# Tuning an antibody against the toxin MqsR

An aspartate on a loop of MqsR, an mRNA interferase toxin from Escherichia coli, stood out in this binding site because both chains of an antibody Fv converged on it. Every structure and binding effect described here was predicted by computer, and none was measured in a laboratory.

Target sequence: MEKRTPHTRLSQVKKLVNAGQVRTTRSALLNADELGLDFDGMCNVIIGLSESDFYKSMTTYSDHTIWQDVYRPRLVTGQVYLKITVIHDVLIVSFKEK

Starting antibody: VH: QVQLQESGPGLVKPSETLSLTCTVSGFSGSPRQIHWVRQAPGKGLEWLGVISSSGRTGYNTPFTSRLTISVDTSKNQFSLKLSSVTAADTAVYYCARMGRSGLDHWGQGTLVTVSS VL: EIVLTQSPDFQSVTPKEKVTITCRASQSTAKSLHWYQQKPDQSPKLLIKHASTLASGIPSRFSGSGSGTDFTLTINSLEAEDAATYYCQQNLLLYMTFGQGTKLEIK

Predicted structure:
Amino acid sequence: MEKRTPHTRLSQVKKLVNAGQVRTTRSALLNADELGLDFDGMCNVIIGLSESDFYKSMTTYSDHTIWQDVYRPRLVTGQVYLKITVIHDVLIVSFKEK
Amino acid sequence: QVQLQESGPGLVKPSETLSLTCTVSGFSGSPRQIHWVRQAPGKGLEWLGVISSSGRTGYNTPFTSRLTISVDTSKNQFSLKLSSVTAADTAVYYCARMGRSGLDHWGQGTLVTVSS
Amino acid sequence: EIVLTQSPDFQSVTPKEKVTITCRASQSTAKSLHWYQQKPDQSPKLLIKHASTLASGIPSRFSGSGSGTDFTLTINSLEAEDAATYYCQQNLLLYMTFGQGTKLEIK
Repeated sequence: MEKRTPHTRLSQVKKLVNAGQVRTTRSALLNADELGLDFDGMCNVIIGLSESDFYKSMTTYSDHTIWQDVYRPRLVTGQVYLKITVIHDVLIVSFKEK
Repeated sequence: QVQLQESGPGLVKPSETLSLTCTVSGFSGSPRQIHWVRQAPGKGLEWLGVISSSGRTGYNTPFTSRLTISVDTSKNQFSLKLSSVTAADTAVYYCARMGRSGLDHWGQGTLVTVSS
Repeated sequence: EIVLTQSPDFQSVTPKEKVTITCRASQSTAKSLHWYQQKPDQSPKLLIKHASTLASGIPSRFSGSGSGTDFTLTINSLEAEDAATYYCQQNLLLYMTFGQGTKLEIK
């Protein structure tokens, strides 16, 4: 399922990230490393997001009750595909070149 | 250990194209991002642009019309071309590798003088 | 574009003193603010990343603090080898920018 509005407000996402309530998948971490970003760098990209970076929200393939918000920020070498899930904290699910 | 070395002509005539090569060695895996930074004599650092490991580029706004950054992966060589140079382009040119959120390896720099 | 303004431009300092250098950003950089040291006739060297994290091999007398627009580099007990020019740098937005530099000289 998809929708054109964020499942979690960007302001709440930033609040959680600023409070350190954020983690990442290994694949997102490895992809971000190719972009010259460590975990703190990935968090800074999230803090720098604007609402215009939002692309879509969609449910996970395995559980239609879990929503994922997708952002497409433009970094120095081009757009990236940034996918997050928020249950209690922010999980960075995907962080890769578009 | 990672090493970067800039090379190219030290003297370039006005209106011509400045052309430099950065050779990267001593790494395993992806070369990551390579950045170009210059420093005019007695002045500060000025970021020029970047190329990613996939070949995607980003250029600082004043240079978008004159700057081309490229890579030859078969030689681990990164190139910078700056067209239509003037005396204002006289500087030490550095290439630097982006580590984990910082430029942690720099070349020694090469001075390019733009003079008639 | 984010402009980084450092203070002071130049400072004459005495060994063993505490030295503070500031960097002010024209827009918030969150913690995506980094510090470099450049000794005369040398390439820049990464000193601090993410405002406060020491880079590998950097002595603990160096520290950084700040978030958003106001950042500080501190050298707690200056050594003669710390005579250099120091630059802040941000990479939060599309472009990487550097401050104008702060030159430290030993009295």

Numbering runs sequentially along each chain rather than by an antibody scheme. Antibody residues are marked heavy-chain or light-chain, and all other numbered residues belong to MqsR.

That aspartate, Asp38, formed hydrogen bonds with heavy-chain Ser101 and light-chain His50, and a salt bridge with light-chain Lys49. The heavy chain also reached acidic Asp33, Glu34 and Glu97, the light chain rested on the helix bearing Asn44, and both touched the loop from Arg74 to Gln79. Each variant was built on and compared with the baseline, the best design so far, and only swaps that improved on it were carried forward.

## Variant 1

Heavy-chain Q33V + V50K + R56S had a strongly negative predicted effect. The CDR-H1 glutamine had hydrogen-bonded to the Leu35 backbone. In CDR-H2, the valine had rested on Val76 and Thr77, while the arginine had bonded to the backbone of that loop and paired with Glu97. The variant could not be placed reliably on MqsR, so no single swap could be blamed.

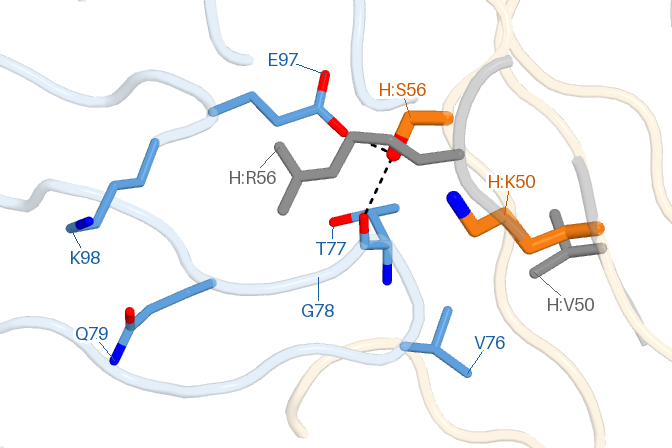
Heavy-chain R56S and V50K near Val76, Thr77 and Glu97, with old side chains gray, new ones orange and target residues blue. These views use one predicted model apiece and draw its polar contacts as dashes; only those that persist from model to model count as bonds in the text.

## Variant 2

For heavy-chain T57H + S101H with light-chain S32Q, the predicted effect was neutral. The CDR-H3 histidine still bonded to Asp38 but lacked serine's links to the Gly36 and Asp38 backbone, and the other new side chains only grazed the target. The antibody shifted, trading CDR-H2 packing for light-chain contacts that may have compensated.

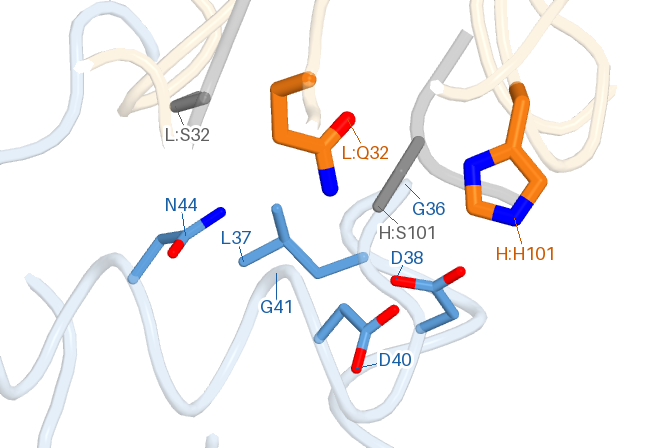
Heavy-chain S101H and light-chain S32Q with Gly36, Asp38 and Asn44.

## Variant 3

Combining heavy-chain S30H + V50T with light-chain H50Q left predicted binding about the same. Heavy-chain His30 gave up a hydrogen bond to Glu34, and heavy-chain Thr50 made only faint contact with Val76 and Thr77. In CDR-L2, the glutamine bonded to Asn44 instead of Asp38.

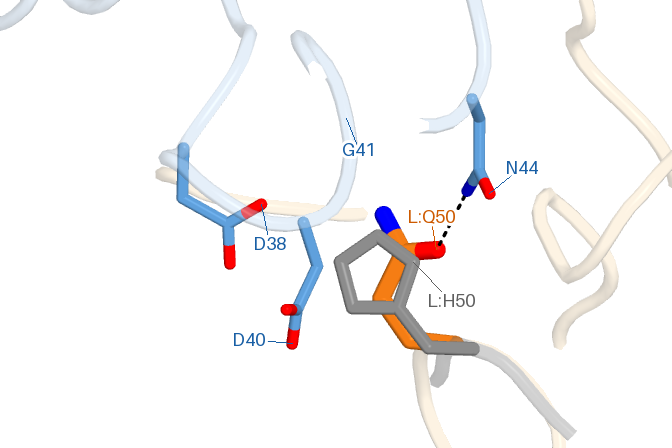
Light-chain H50Q beside Asp38, Asp40 and Asn44.

## Variant 4

Light-chain K31S + H50Y + L94V came out neutral in the prediction. The serine stayed peripheral, the tyrosine exchanged Asp38 and Asp40 for Asn44, and the CDR-L3 valine lay against Leu75 and Val76 rather than Arg74 and Leu75. As the antibody moved, heavy-chain Arg32 switched its salt bridge from Asp33 to Asp38, suggesting that this acidic surface offered alternative partners.

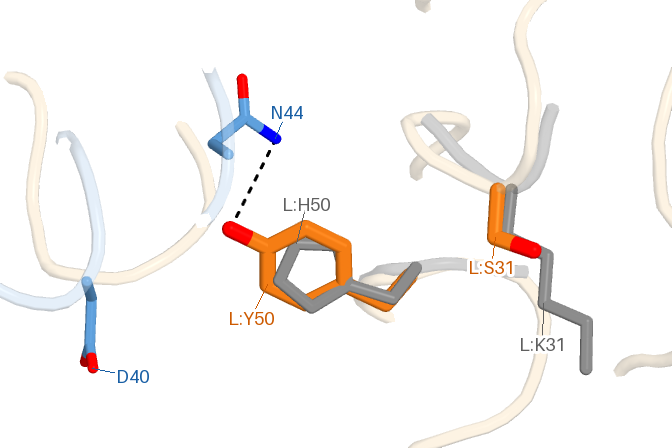
Light-chain H50Y and K31S near Asp40 and Asn44, with the old antibody laid onto the new pose.

## Variant 5

Heavy-chain Q33S with light-chain K31S + L94Q made no appreciable predicted difference. The shorter heavy-chain residue lost Leu35, and light-chain Ser31 merely brushed Asn44. Light-chain Gln94 added hydrogen bonds to Thr77 and the Leu35 backbone, but CDR-H2 packing on Val76 and Thr77 disappeared, so gains and losses may have cancelled.

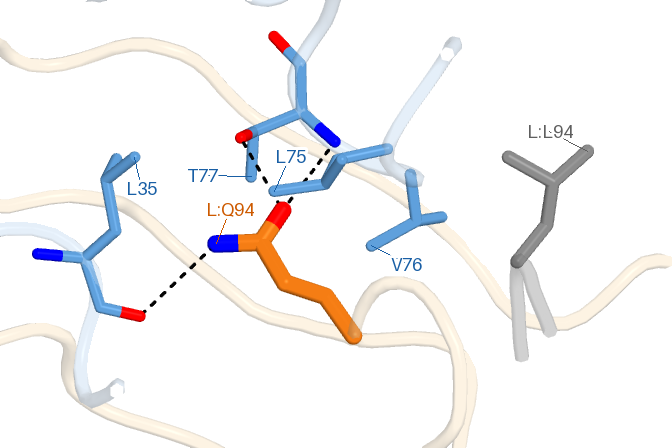
Light-chain L94Q near Leu35, Leu75, Val76 and Thr77, with the old antibody superimposed on the new pose.

## Variant 6

On its own, light-chain H50K had a neutral predicted effect. Lysine formed salt bridges with Asp38 and Asp40, where histidine had offered packing and hydrogen bonding. CDR-H2 again lost its packing on Val76 and Thr77. Surface charge pairs often gain little, because each partner must give up contact with water.

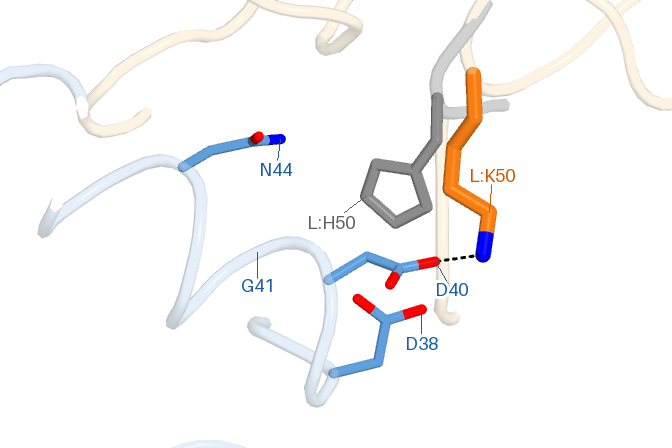
Light-chain H50K alongside Asp38 and Asp40.

## Variant 7

With heavy-chain M98Q and light-chain K31S + L94Y, the predicted effect was negative. The new residues gained hydrogen bonds with Gly36, Asn44 and Val76, respectively. However, heavy-chain Arg56 lost its Glu97 salt bridge, its bond to the Thr77 backbone and its packing against Gly78. Those distant losses may have outweighed the local gains.

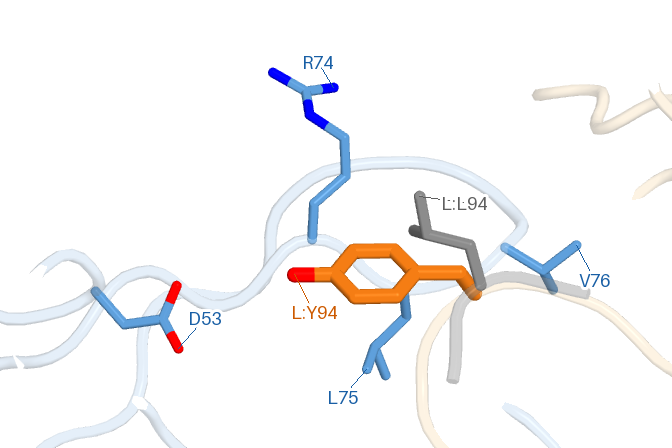
Light-chain L94Y with Arg74, Leu75 and Val76.

## Variant 8

The single swap light-chain L94E had a positive predicted effect and became part of the baseline. Glutamate sat against Arg74 and Leu75 just as leucine had, and no salt bridge appeared, so the contacts did not explain the gain. Possibly this CDR-L3 position was partly exposed to water and better served by a charged side chain than a greasy one.

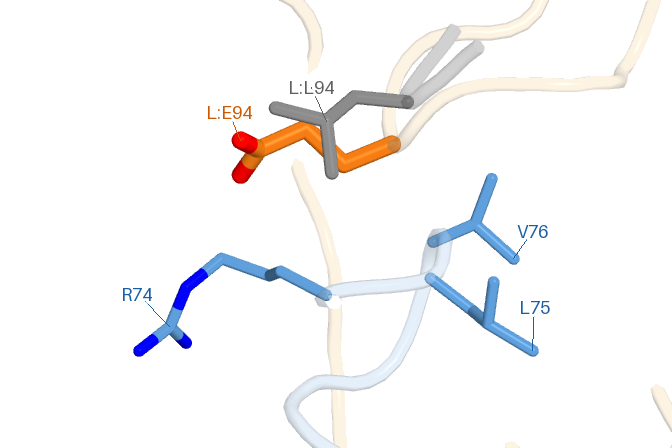
Light-chain L94E next to Arg74, Leu75 and Val76.

## Variant 9

Light-chain A30T, in CDR-L1, was predicted to be neutral. Alanine had touched Asn44 and Ile47 on the target helix, whereas threonine kept only Ile47. Neighboring contacts with Asn44 rearranged without evident benefit.

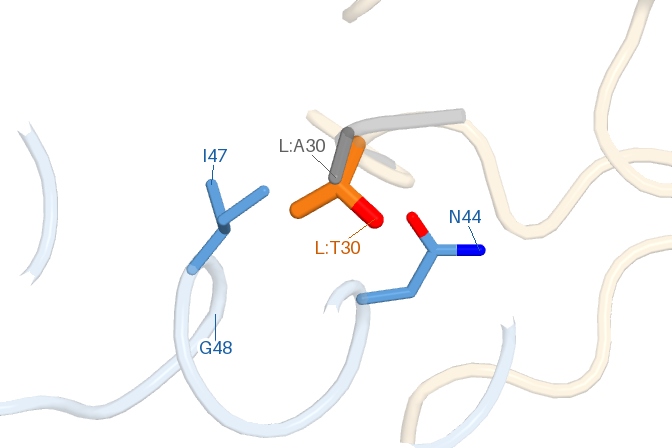
Light-chain A30T beside Asn44, Ile47 and Gly48.

## Variant 10

The predicted effect of heavy-chain Q33Y was strongly negative. Tyrosine kept the Leu35 packing and bonded to Thr77 and Glu97, but dropped glutamine's bond to the Leu35 backbone. Heavy-chain Val50 also came away from Val76 and Thr77. The large ring may have crowded this part of the interface despite its added contacts.

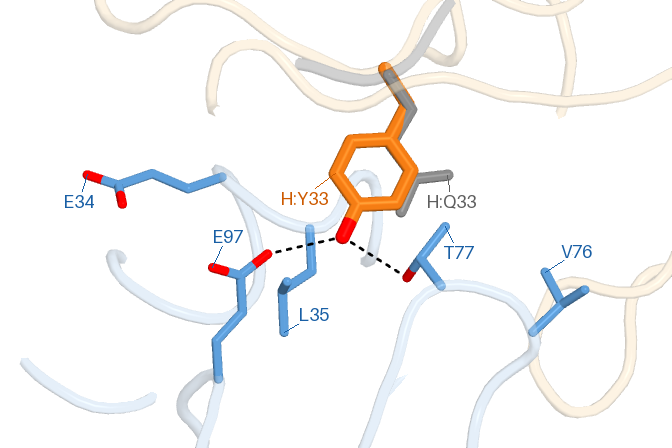
Heavy-chain Q33Y among Leu35, Thr77 and Glu97.

## Variant 11

Heavy-chain R32Y, next door in CDR-H1, gave a negative predicted effect. Arginine had held Asp33 through packing, a salt bridge and a bond to its backbone, while tyrosine scarcely reached Glu34. CDR-H2 bonds to Glu97 and Gln79 vanished too, so the cost may have reflected a wider disturbance than the lost charge pair.

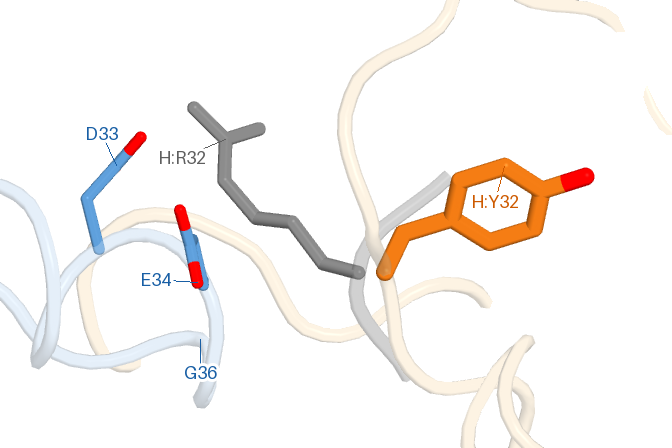
Heavy-chain R32Y near Asp33, Glu34 and Gly36.

## Variant 12

For heavy-chain R56L + S101Y with light-chain E94W, the prediction was strongly negative. No dependable bound arrangement emerged. Leucine could not reproduce arginine's pairing with Glu97, and bulky rings replaced both the small serine at Gly36 and Asp38 and the glutamate beside Arg74. Any of these could have contributed.

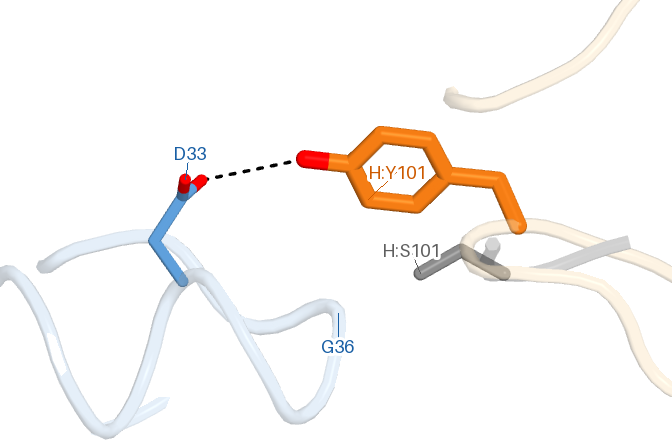
Heavy-chain S101Y near Asp33 and Gly36, with the old antibody overlaid on the new pose.

## Variant 13

Heavy-chain R56Y + R100Y with light-chain K31T produced a large negative predicted effect. The arginines had paired with Glu97 and Asp33, and the lysine's backbone had bonded to Asn44. Stripping positive charge from an antibody facing an acidic site was a plausible cause, although the variant's placement was too uncertain to reveal new contacts.

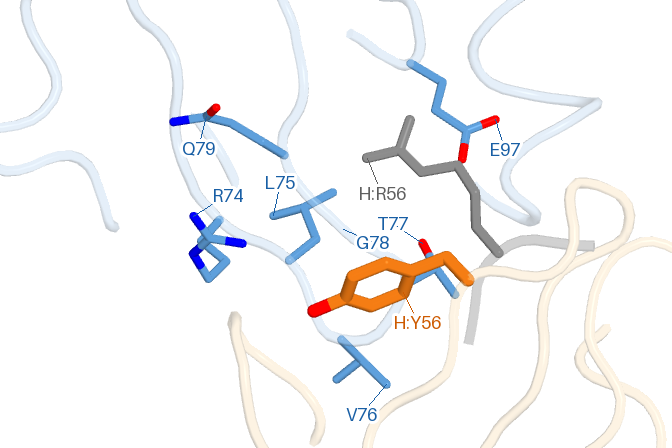
Heavy-chain R56Y with the Arg74 to Gln79 loop and Glu97.

## Variant 14

Together, heavy-chain T57W + M98H and light-chain Y95F were strongly negative in the prediction. The tryptophan and phenylalanine remained at the fringe near Val76, while the CDR-H3 histidine replaced packing on Gly36 with a bond to its backbone. Heavy-chain Ser101 lost its own Gly36 bond, and heavy-chain Ser54 let go of Glu97. These modest changes did not clearly account for so large a drop.

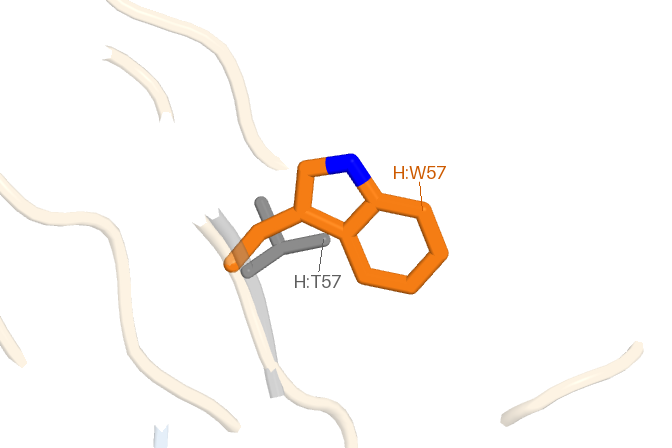
Heavy-chain T57W, with no target residue close enough to be drawn.

## Variant 15

With light-chain S32A, the predicted effect was positive, and the swap joined light-chain L94E in the baseline. Alanine rested on Asn44 as the CDR-L1 serine had, and light-chain His50 gained a hydrogen bond to that asparagine. Removing the hydroxyl may have let these residues settle together more comfortably.

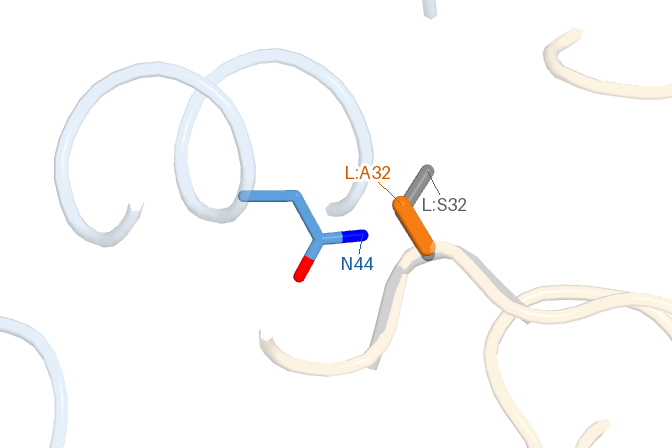
Light-chain S32A beside Asn44.

## Variant 16

Reversing a charge through light-chain E94K had a neutral predicted effect, so glutamate stayed. Lysine still lay against Arg74 and added a backbone-to-backbone bond, though it brought like charges together, and light-chain His50 lost its Asn44 bond. This tolerance argued against attraction to Arg74 as the main reason for glutamate's earlier gain.

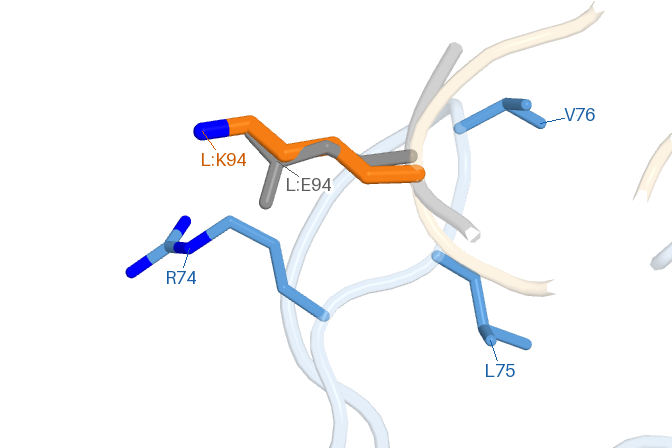
Light-chain E94K next to Arg74, Leu75 and Val76.

## Variant 17

Heavy-chain T57K left the prediction essentially unchanged. Like threonine, lysine only skimmed Val76 and Thr77, although neighboring heavy-chain Arg56 gained packing on Thr77. This CDR-H2 side chain probably lay too far out to matter much.

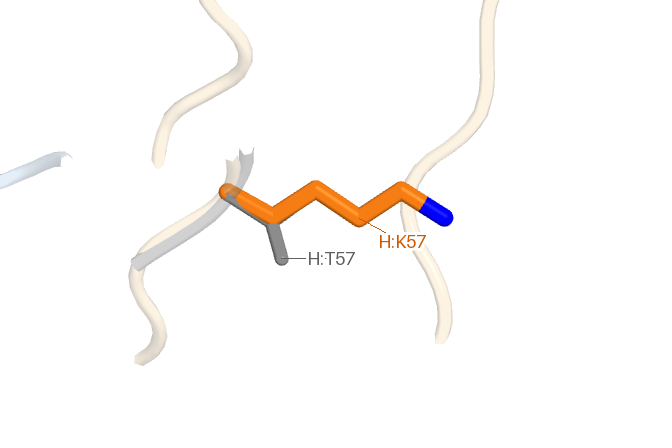
Heavy-chain T57K, with no target residue near enough to appear.

## Variant 18

Heavy-chain G29E + Q33I + G58N had a positive predicted effect and became the baseline. The glutamate made no lasting target contact, the isoleucine packed against Leu35 instead of bonding to its backbone, and the CDR-H2 asparagine bonded to the Val76 backbone. Heavy-chain His35 gained packing on Val76, and new bonds reached the Glu34 and Gly36 backbone, while heavy-chain Arg32 released Asp33. A closer fit around Leu35 and Val76 may explain the gain, but none of these swaps was tested alone.

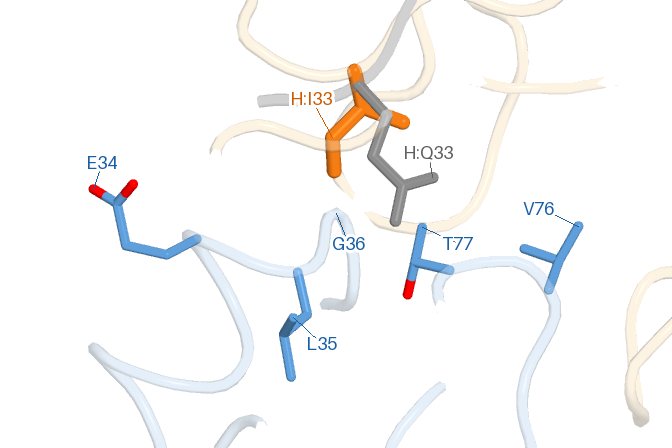
Heavy-chain Q33I among Glu34, Leu35, Val76 and Thr77.

## The final design

The best design carried heavy-chain G29E + Q33I + G58N and light-chain S32A + L94E. Relative to the start, the predicted effect was strongly positive, and the interface was modelled with confidence.

Final sequence: VH: QVQLQESGPGLVKPSETLSLTCTVSGFSESPRIIHWVRQAPGKGLEWLGVISSSGRTNYNTPFTSRLTISVDTSKNQFSLKLSSVTAADTAVYYCARMGRSGLDHWGQGTLVTVSS VL: EIVLTQSPDFQSVTPKEKVTITCRASQSTAKALHWYQQKPDQSPKLLIKHASTLASGIPSRFSGSGSGTDFTLTINSLEAEDAATYYCQQNLLEYMTFGQGTKLEIK

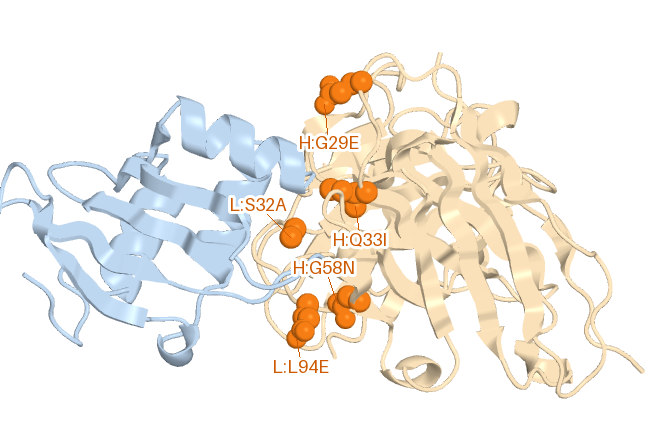
The whole final complex, with MqsR pale blue, the antibody pale orange and side chains that differ from the start as orange spheres.

## What MqsR wants from a binder

Around Asp38, the predictions favored hydrogen-bond donors and a positive charge: small heavy-chain Ser101, which also bonded to Gly36, together with light-chain His50 and Lys49. Glu97 was served by heavy-chain Ser54 and Arg56. Every variant replacing that arginine was predicted to bind far worse, though each included other swaps.

Nonpolar packing came from heavy-chain Ile33 on Leu35 and heavy-chain Trp47 and Val50 on Val76, whose backbone bonded to heavy-chain Asn58. Single swaps gave the clearest preferences: a small alanine at light-chain position 32 against Asn44, and a charged side chain, apparently of either sign, over leucine at light-chain position 94.

The predictions disfavored tyrosine at heavy-chain positions 32 and especially 33, as well as combinations that removed arginines while adding bulky rings. Extra hydrogen bonds or salt bridges were an unreliable guide, since they often came with lost contacts elsewhere in the interface.